The binder covers a patch of a colicin from Pseudomonadota where a helix lies beside beta strands. Glutamates make one end of that helix acidic, while small side chains line the other.

Target sequence: MKIPDWLLLALWRSMIGEVYSDIRAVAVSLSEERQLTIRYYLDREPTDFDWESLEVVATNLSAQIGTDKIAHVELECEFSDLPVGKLDFMDGVVYSRREYDMPQ

Starting minibinder, 93 residues: SAARILELIQQLKAAVDAKDEARQKEVVEQLLAELPNTKEYQRMHRIGRLHLRYLEMAKTAGPGRKAELNVLMKAFANFLESNHAYIMKKENQ

All structures and binding outcomes here are computer predictions, not measurements.

At the start, binder helix 3 faces the acidic end: its R43 and R46 form salt bridges with target E55, and its R53 with target E52. Binder helix 4 lays F76 and F79 against the target helix, and Y86 against target H72. This design is the first running best, and every swap is made in the binder.

Trial 1 makes F79Y/Y86D, and the predicted effect is negative. Beforehand, F79 rests on target A58 and S62, and Y86 on target H72. The variant cannot be placed reliably on the target, so its contacts are unknown and neither swap can be singled out.

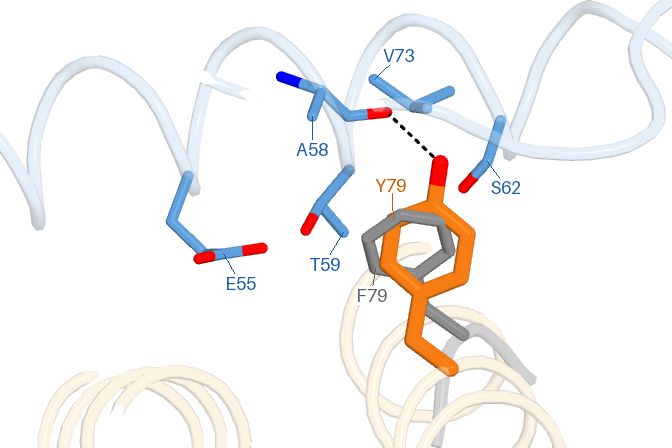
F79Y, with the old side chain in gray, the new one in orange, and target residues including A58 and S62 in blue. Only one of the repeated predictions is pictured each time, with dashes for its possible hydrogen bonds; the discussion ignores those that don't recur across predictions.

Trial 2, R43Q, has a strongly negative predicted effect. Besides pairing with target E55, R43 hydrogen-bonds to the backbone of target V73 and leans on target L75. No dependable binding position emerges with glutamine, plausibly because a positive charge has left an acidic surface.

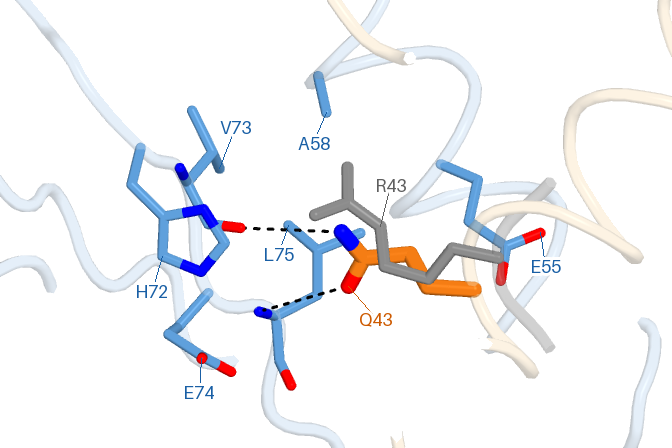
R43Q beside target E55, V73 and L75.

For F76L, in trial 3, the predicted effect is strongly positive, and the swap joins the running best. Leucine keeps the contact with target T59, while binder V71 now reaches target A63 and binder L72 reaches T59. The smaller side chain may let helix 4 settle closer.

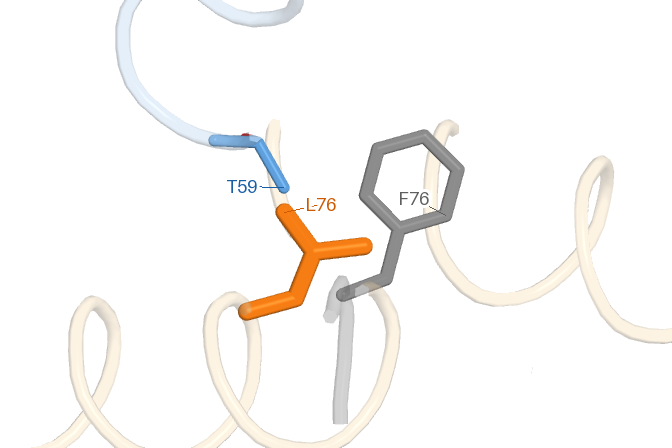
F76L next to target T59.

Trial 4 repeats R43Q on this new background, again with a strongly negative predicted effect. Glutamine still touches target L75 but loses the salt bridge to target E55 and the hydrogen bond to target V73. Binder A75 gains a contact with target A63, but those just made by binder V71 and L72 disappear.

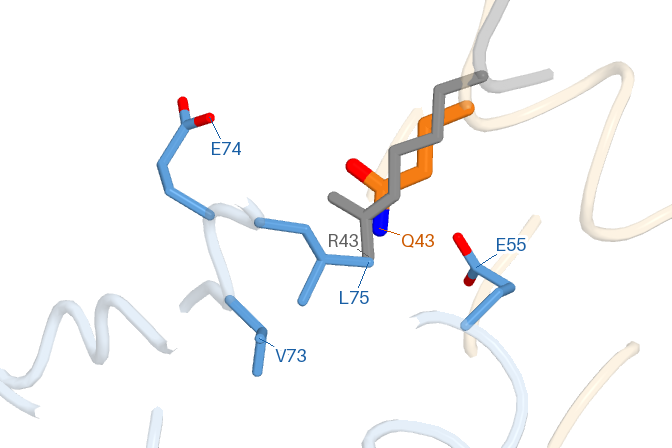
R43Q with target E55, V73, E74 and L75.

The predicted effect of trial 5, R46G/L76S, is also strongly negative. R46 lies across target W51, E52 and E55, and L76 on target T59, whereas neither replacement holds a lasting contact. Glycine also tends to destabilize helices, though the cost cannot be divided between the swaps.

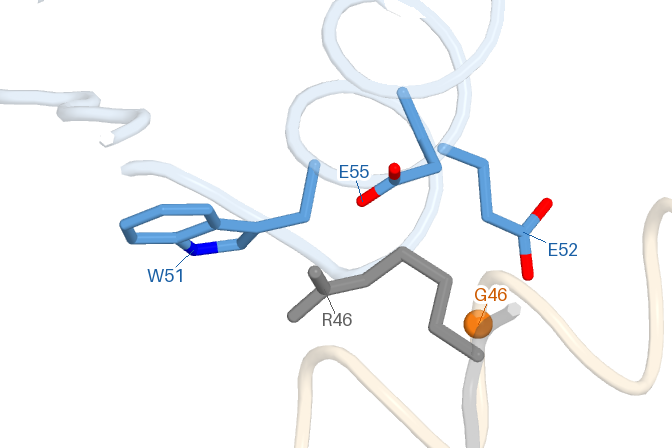
R46G near target W51, E52 and E55.

Trial 6 tests L72Y, whose predicted effect is negative. Tyrosine touches target A63 as well as leucine's partner, target T59, but binder F79 loses contact with target V73. A bulky ring here may shift the rest of helix 4, so an extra local contact need not help.

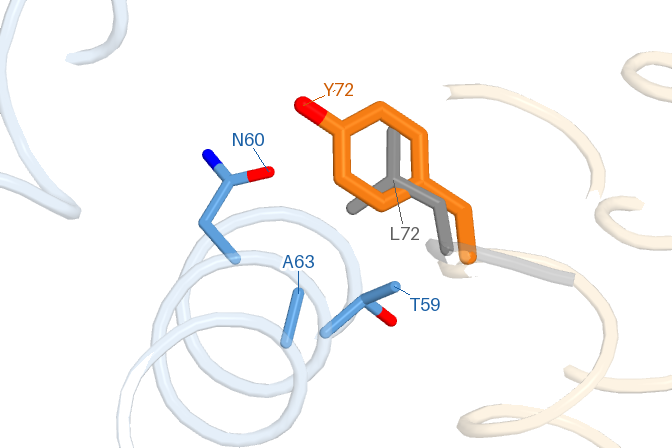
L72Y among target T59, N60 and A63.

Trial 7 combines R43Q/F79R for a positive predicted effect, and both swaps are carried forward. Where F79 offered only packing, R79 forms a salt bridge with target E55 and a hydrogen bond with target T59, while still lying on target A58 and S62. Q43 gives up its predecessor's salt bridge but hydrogen-bonds to target E55 and the V73 backbone. This variant differs from trial 4 only by F79R, which suggests that the charge removed from position 43 can be supplied from helix 4.

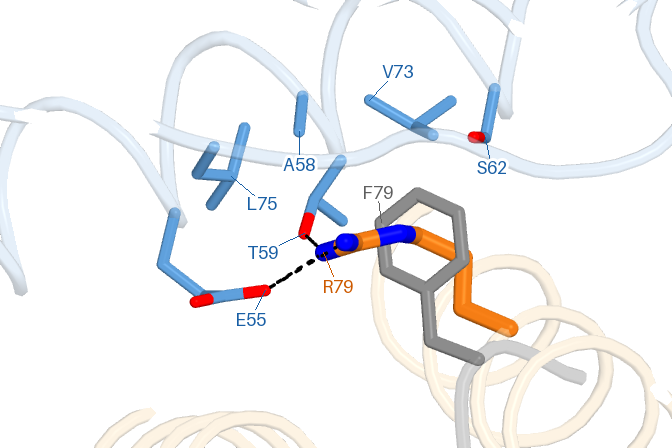
F79R with target E55, A58, T59 and S62.

With L76A/Y86H, trial 8 has an essentially neutral predicted effect, so the running best stands. Alanine only grazes target T59, which binder Y54 and R79 now press against. Histidine keeps tyrosine's contact with target H72 but drops its hydrogen bond to target Q35. The losses may be minor, or offset by the gains.

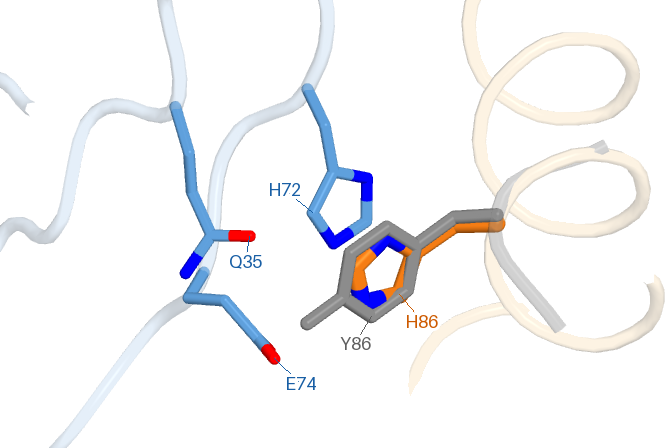
Y86H beside target Q35, H72 and E74.

In trial 9, A75Y/R79T gives a strongly negative predicted effect. A75 sits against target S62 and A63, where tyrosine may not fit, and threonine lacks the reach and charge that link R79 to target E55. Without a trustworthy model of this complex, both explanations remain guesses.

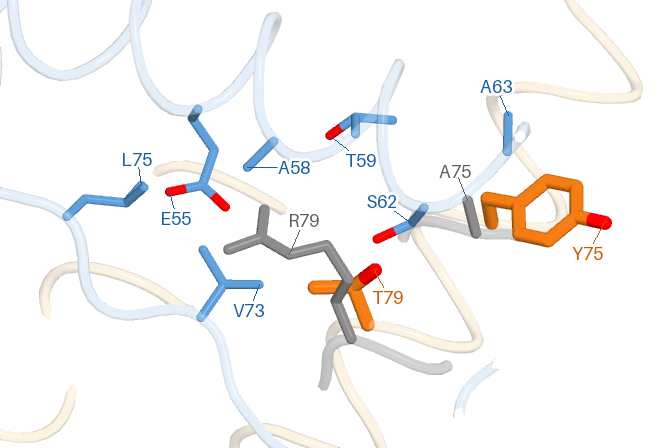
R79T and A75Y facing target E55, T59, S62 and A63.

Trial 10 brings R46M/L72Y, and its predicted effect is negative. Methionine preserves the packing against target W51 and E55 but cannot form the salt bridge. Y72 rests on target A63, which leucine only brushed. Binder Q43 and R79 also lose their hydrogen bonds to target V73 and T59, respectively. Since L72Y was unfavorable alone, the lost charge may be only part of the cause.

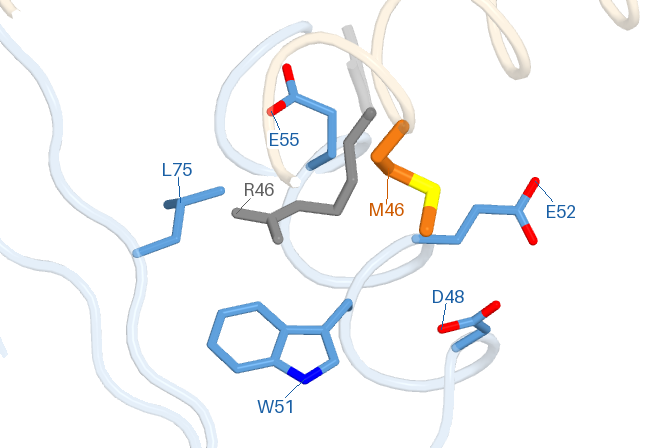
R46M alongside target W51, E52 and E55.

Q43L/R46K follows in trial 11, with a strongly negative predicted effect. Leucine stays against target L75, but its side chain cannot make glutamine's hydrogen bonds. Lysine touches target W51 yet no longer pairs with target E55. Keeping a positive charge evidently does not guarantee keeping a salt bridge.

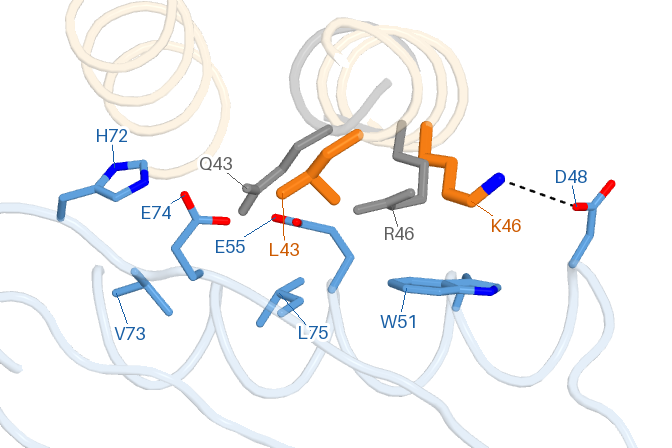
Q43L and R46K near target W51, E55, V73 and L75.

For trial 12, L50F/N83D, the predicted effect is strongly negative. Phenylalanine adds target E52 to leucine's contacts with target E55 and V56, and aspartate hydrogen-bonds to target H72, which asparagine scarcely reached. However, binder Q43 and R79 lose their hydrogen bonds to target E55 and T59, respectively. Crowding at the center, or added negative charge, may outweigh the gains.

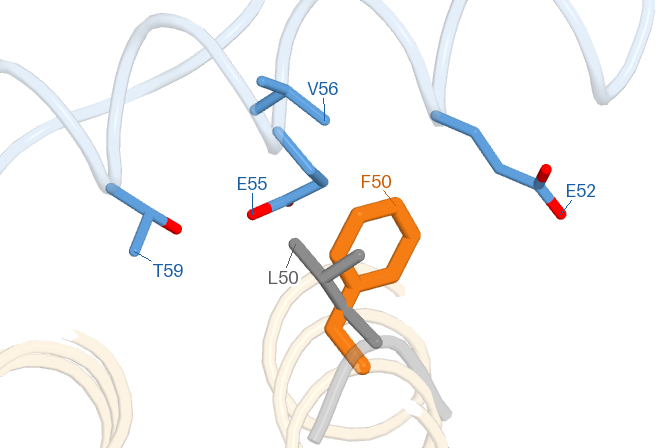
L50F against target E52, E55 and V56.

Trial 13 makes R53K/N83H; the predicted effect is positive, and the pair enters the running best. Lysine retains the salt bridge to target E52 and adds packing against it, while histidine turns a glancing touch on target H72 into a steady contact. Binder R79 gains a hydrogen bond to the backbone of target E55, although binder I47 loses contact with that glutamate. Either swap, or both, could be responsible.

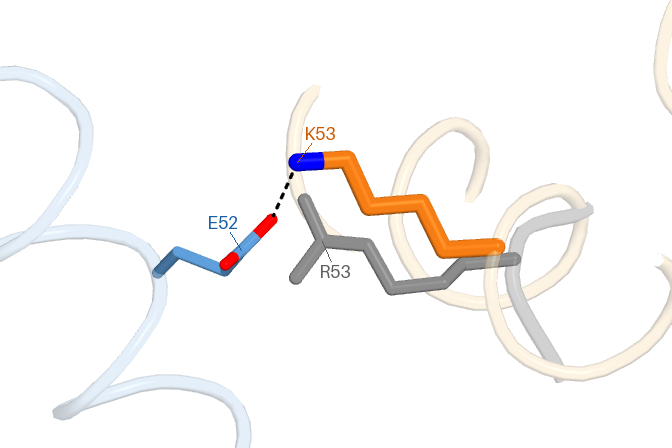
R53K next to target E52.

The predicted effect of K53Q/L72K, trial 14, is strongly negative. Glutamine lets go of target E52, and K72 trades packing on target T59 for a hydrogen bond to target N60. Binder R79 also loses its hold on T59 and on the backbone of target E55, so both ends of the patch appear to suffer.

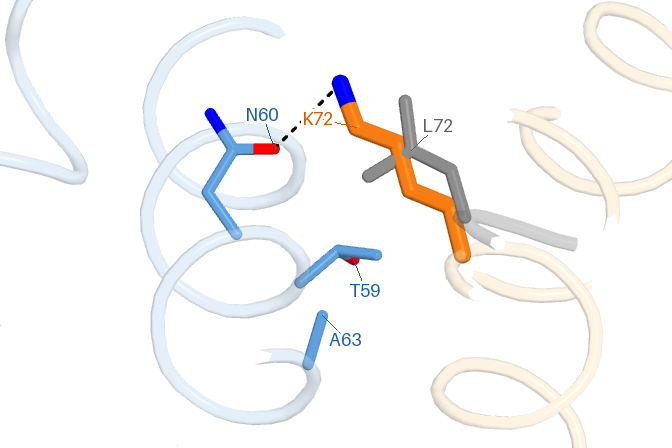
L72K with target T59, N60 and A63.

Trial 15 introduces R79V/Y86S, with a strongly negative predicted effect. Valine hardly reaches target E55 and S62, and binder R46 shifts its salt bridge from E55 to target D48. Serine still touches target H72 and hydrogen-bonds to target E74 in place of Q35. Depriving E55 of both arginine partners is a likely cause.

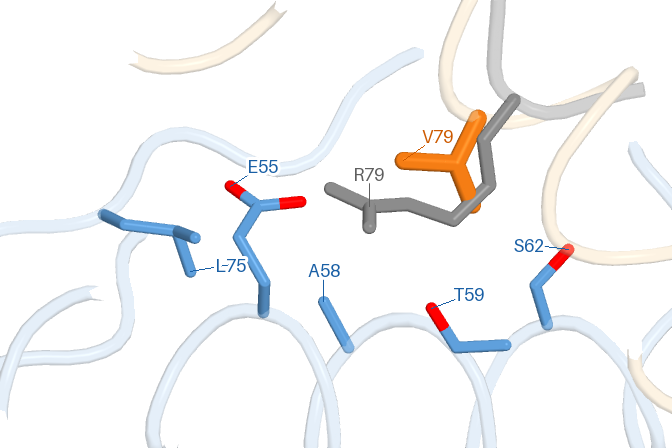
R79V near target E55, A58, T59 and S62.

In trial 16, R79Y/Y86R, the predicted effect is again strongly negative. R86 reproduces tyrosine's contacts with target Q35 and H72. Y79 lies on target A58 and V73 without arginine's bonds to target E55 and T59. This points toward position 79, though the trial does not isolate it.

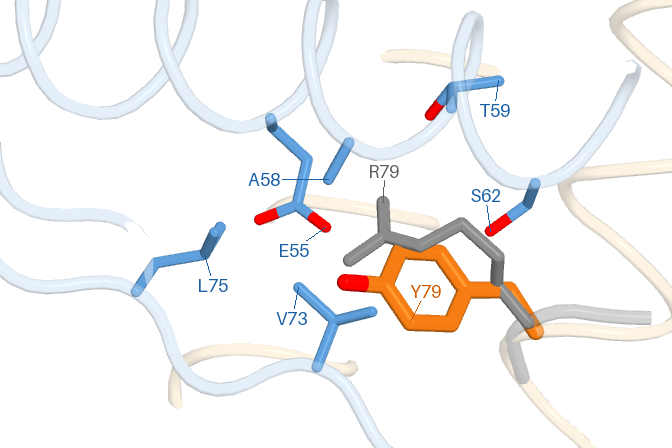
R79Y beside target E55, A58, T59 and V73.

Trial 17 pairs Y54M/R79Y and yields a strongly negative predicted effect. Y54 only skims target V56, whereas R79 has many partners. The variant finds no reliable placement, so the contacts cannot explain the result, but it shares R79Y with the previous trial.

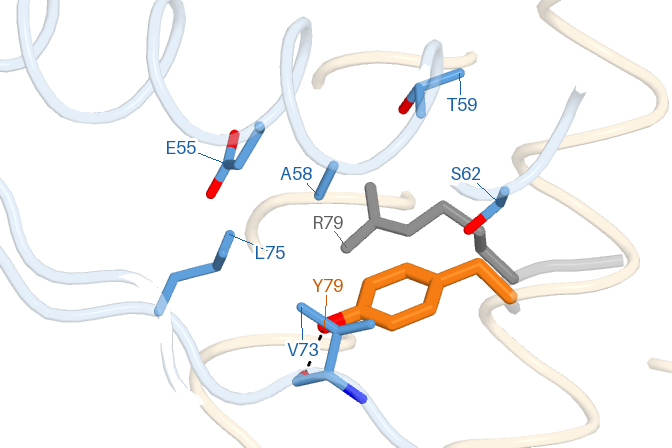
R79Y with target E55, A58, T59 and S62.

The overall best is the design from trial 13, which carries R43Q/R53K/F76L/F79R/N83H and is predicted to bind far better than the start.

Final sequence: SAARILELIQQLKAAVDAKDEARQKEVVEQLLAELPNTKEYQQMHRIGRLHLKYLEMAKTAGPGRKAELNVLMKALANRLESHHAYIMKKENQ

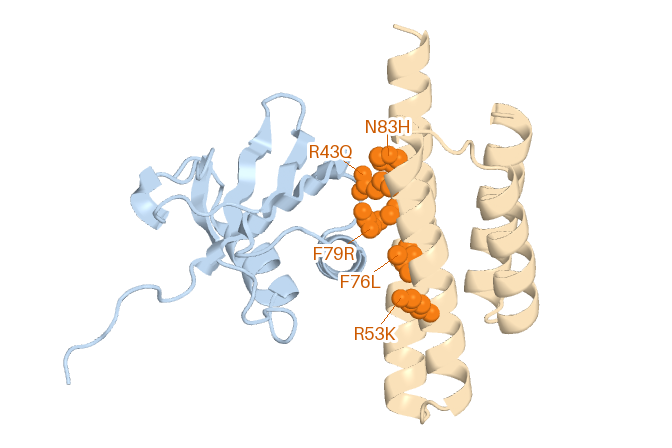
The whole final complex, with the target in pale blue, the binder in pale orange, and side chains that differ from the start as orange spheres.

Against this target, the predictions favor well-placed positive charge: arginines at binder positions 46 and 79 for target E55, and lysine at 53 for target E52. Binder position 43 suits a hydrogen-bond donor for the backbone of target V73, with glutamine favored only alongside R79. Around this polar center, they favor modest nonpolar side chains, with leucine at binder 50, 72 and 76 and alanine at 75. At the edge, binder H83 and Y86 cover target H72, and position 86 appears to accept histidine too. The predictions argue against removing the glutamates' charged partners without replacement, and against aromatic rings at binder 72 and 76, and perhaps at 50 and 75, where they appear only in paired swaps.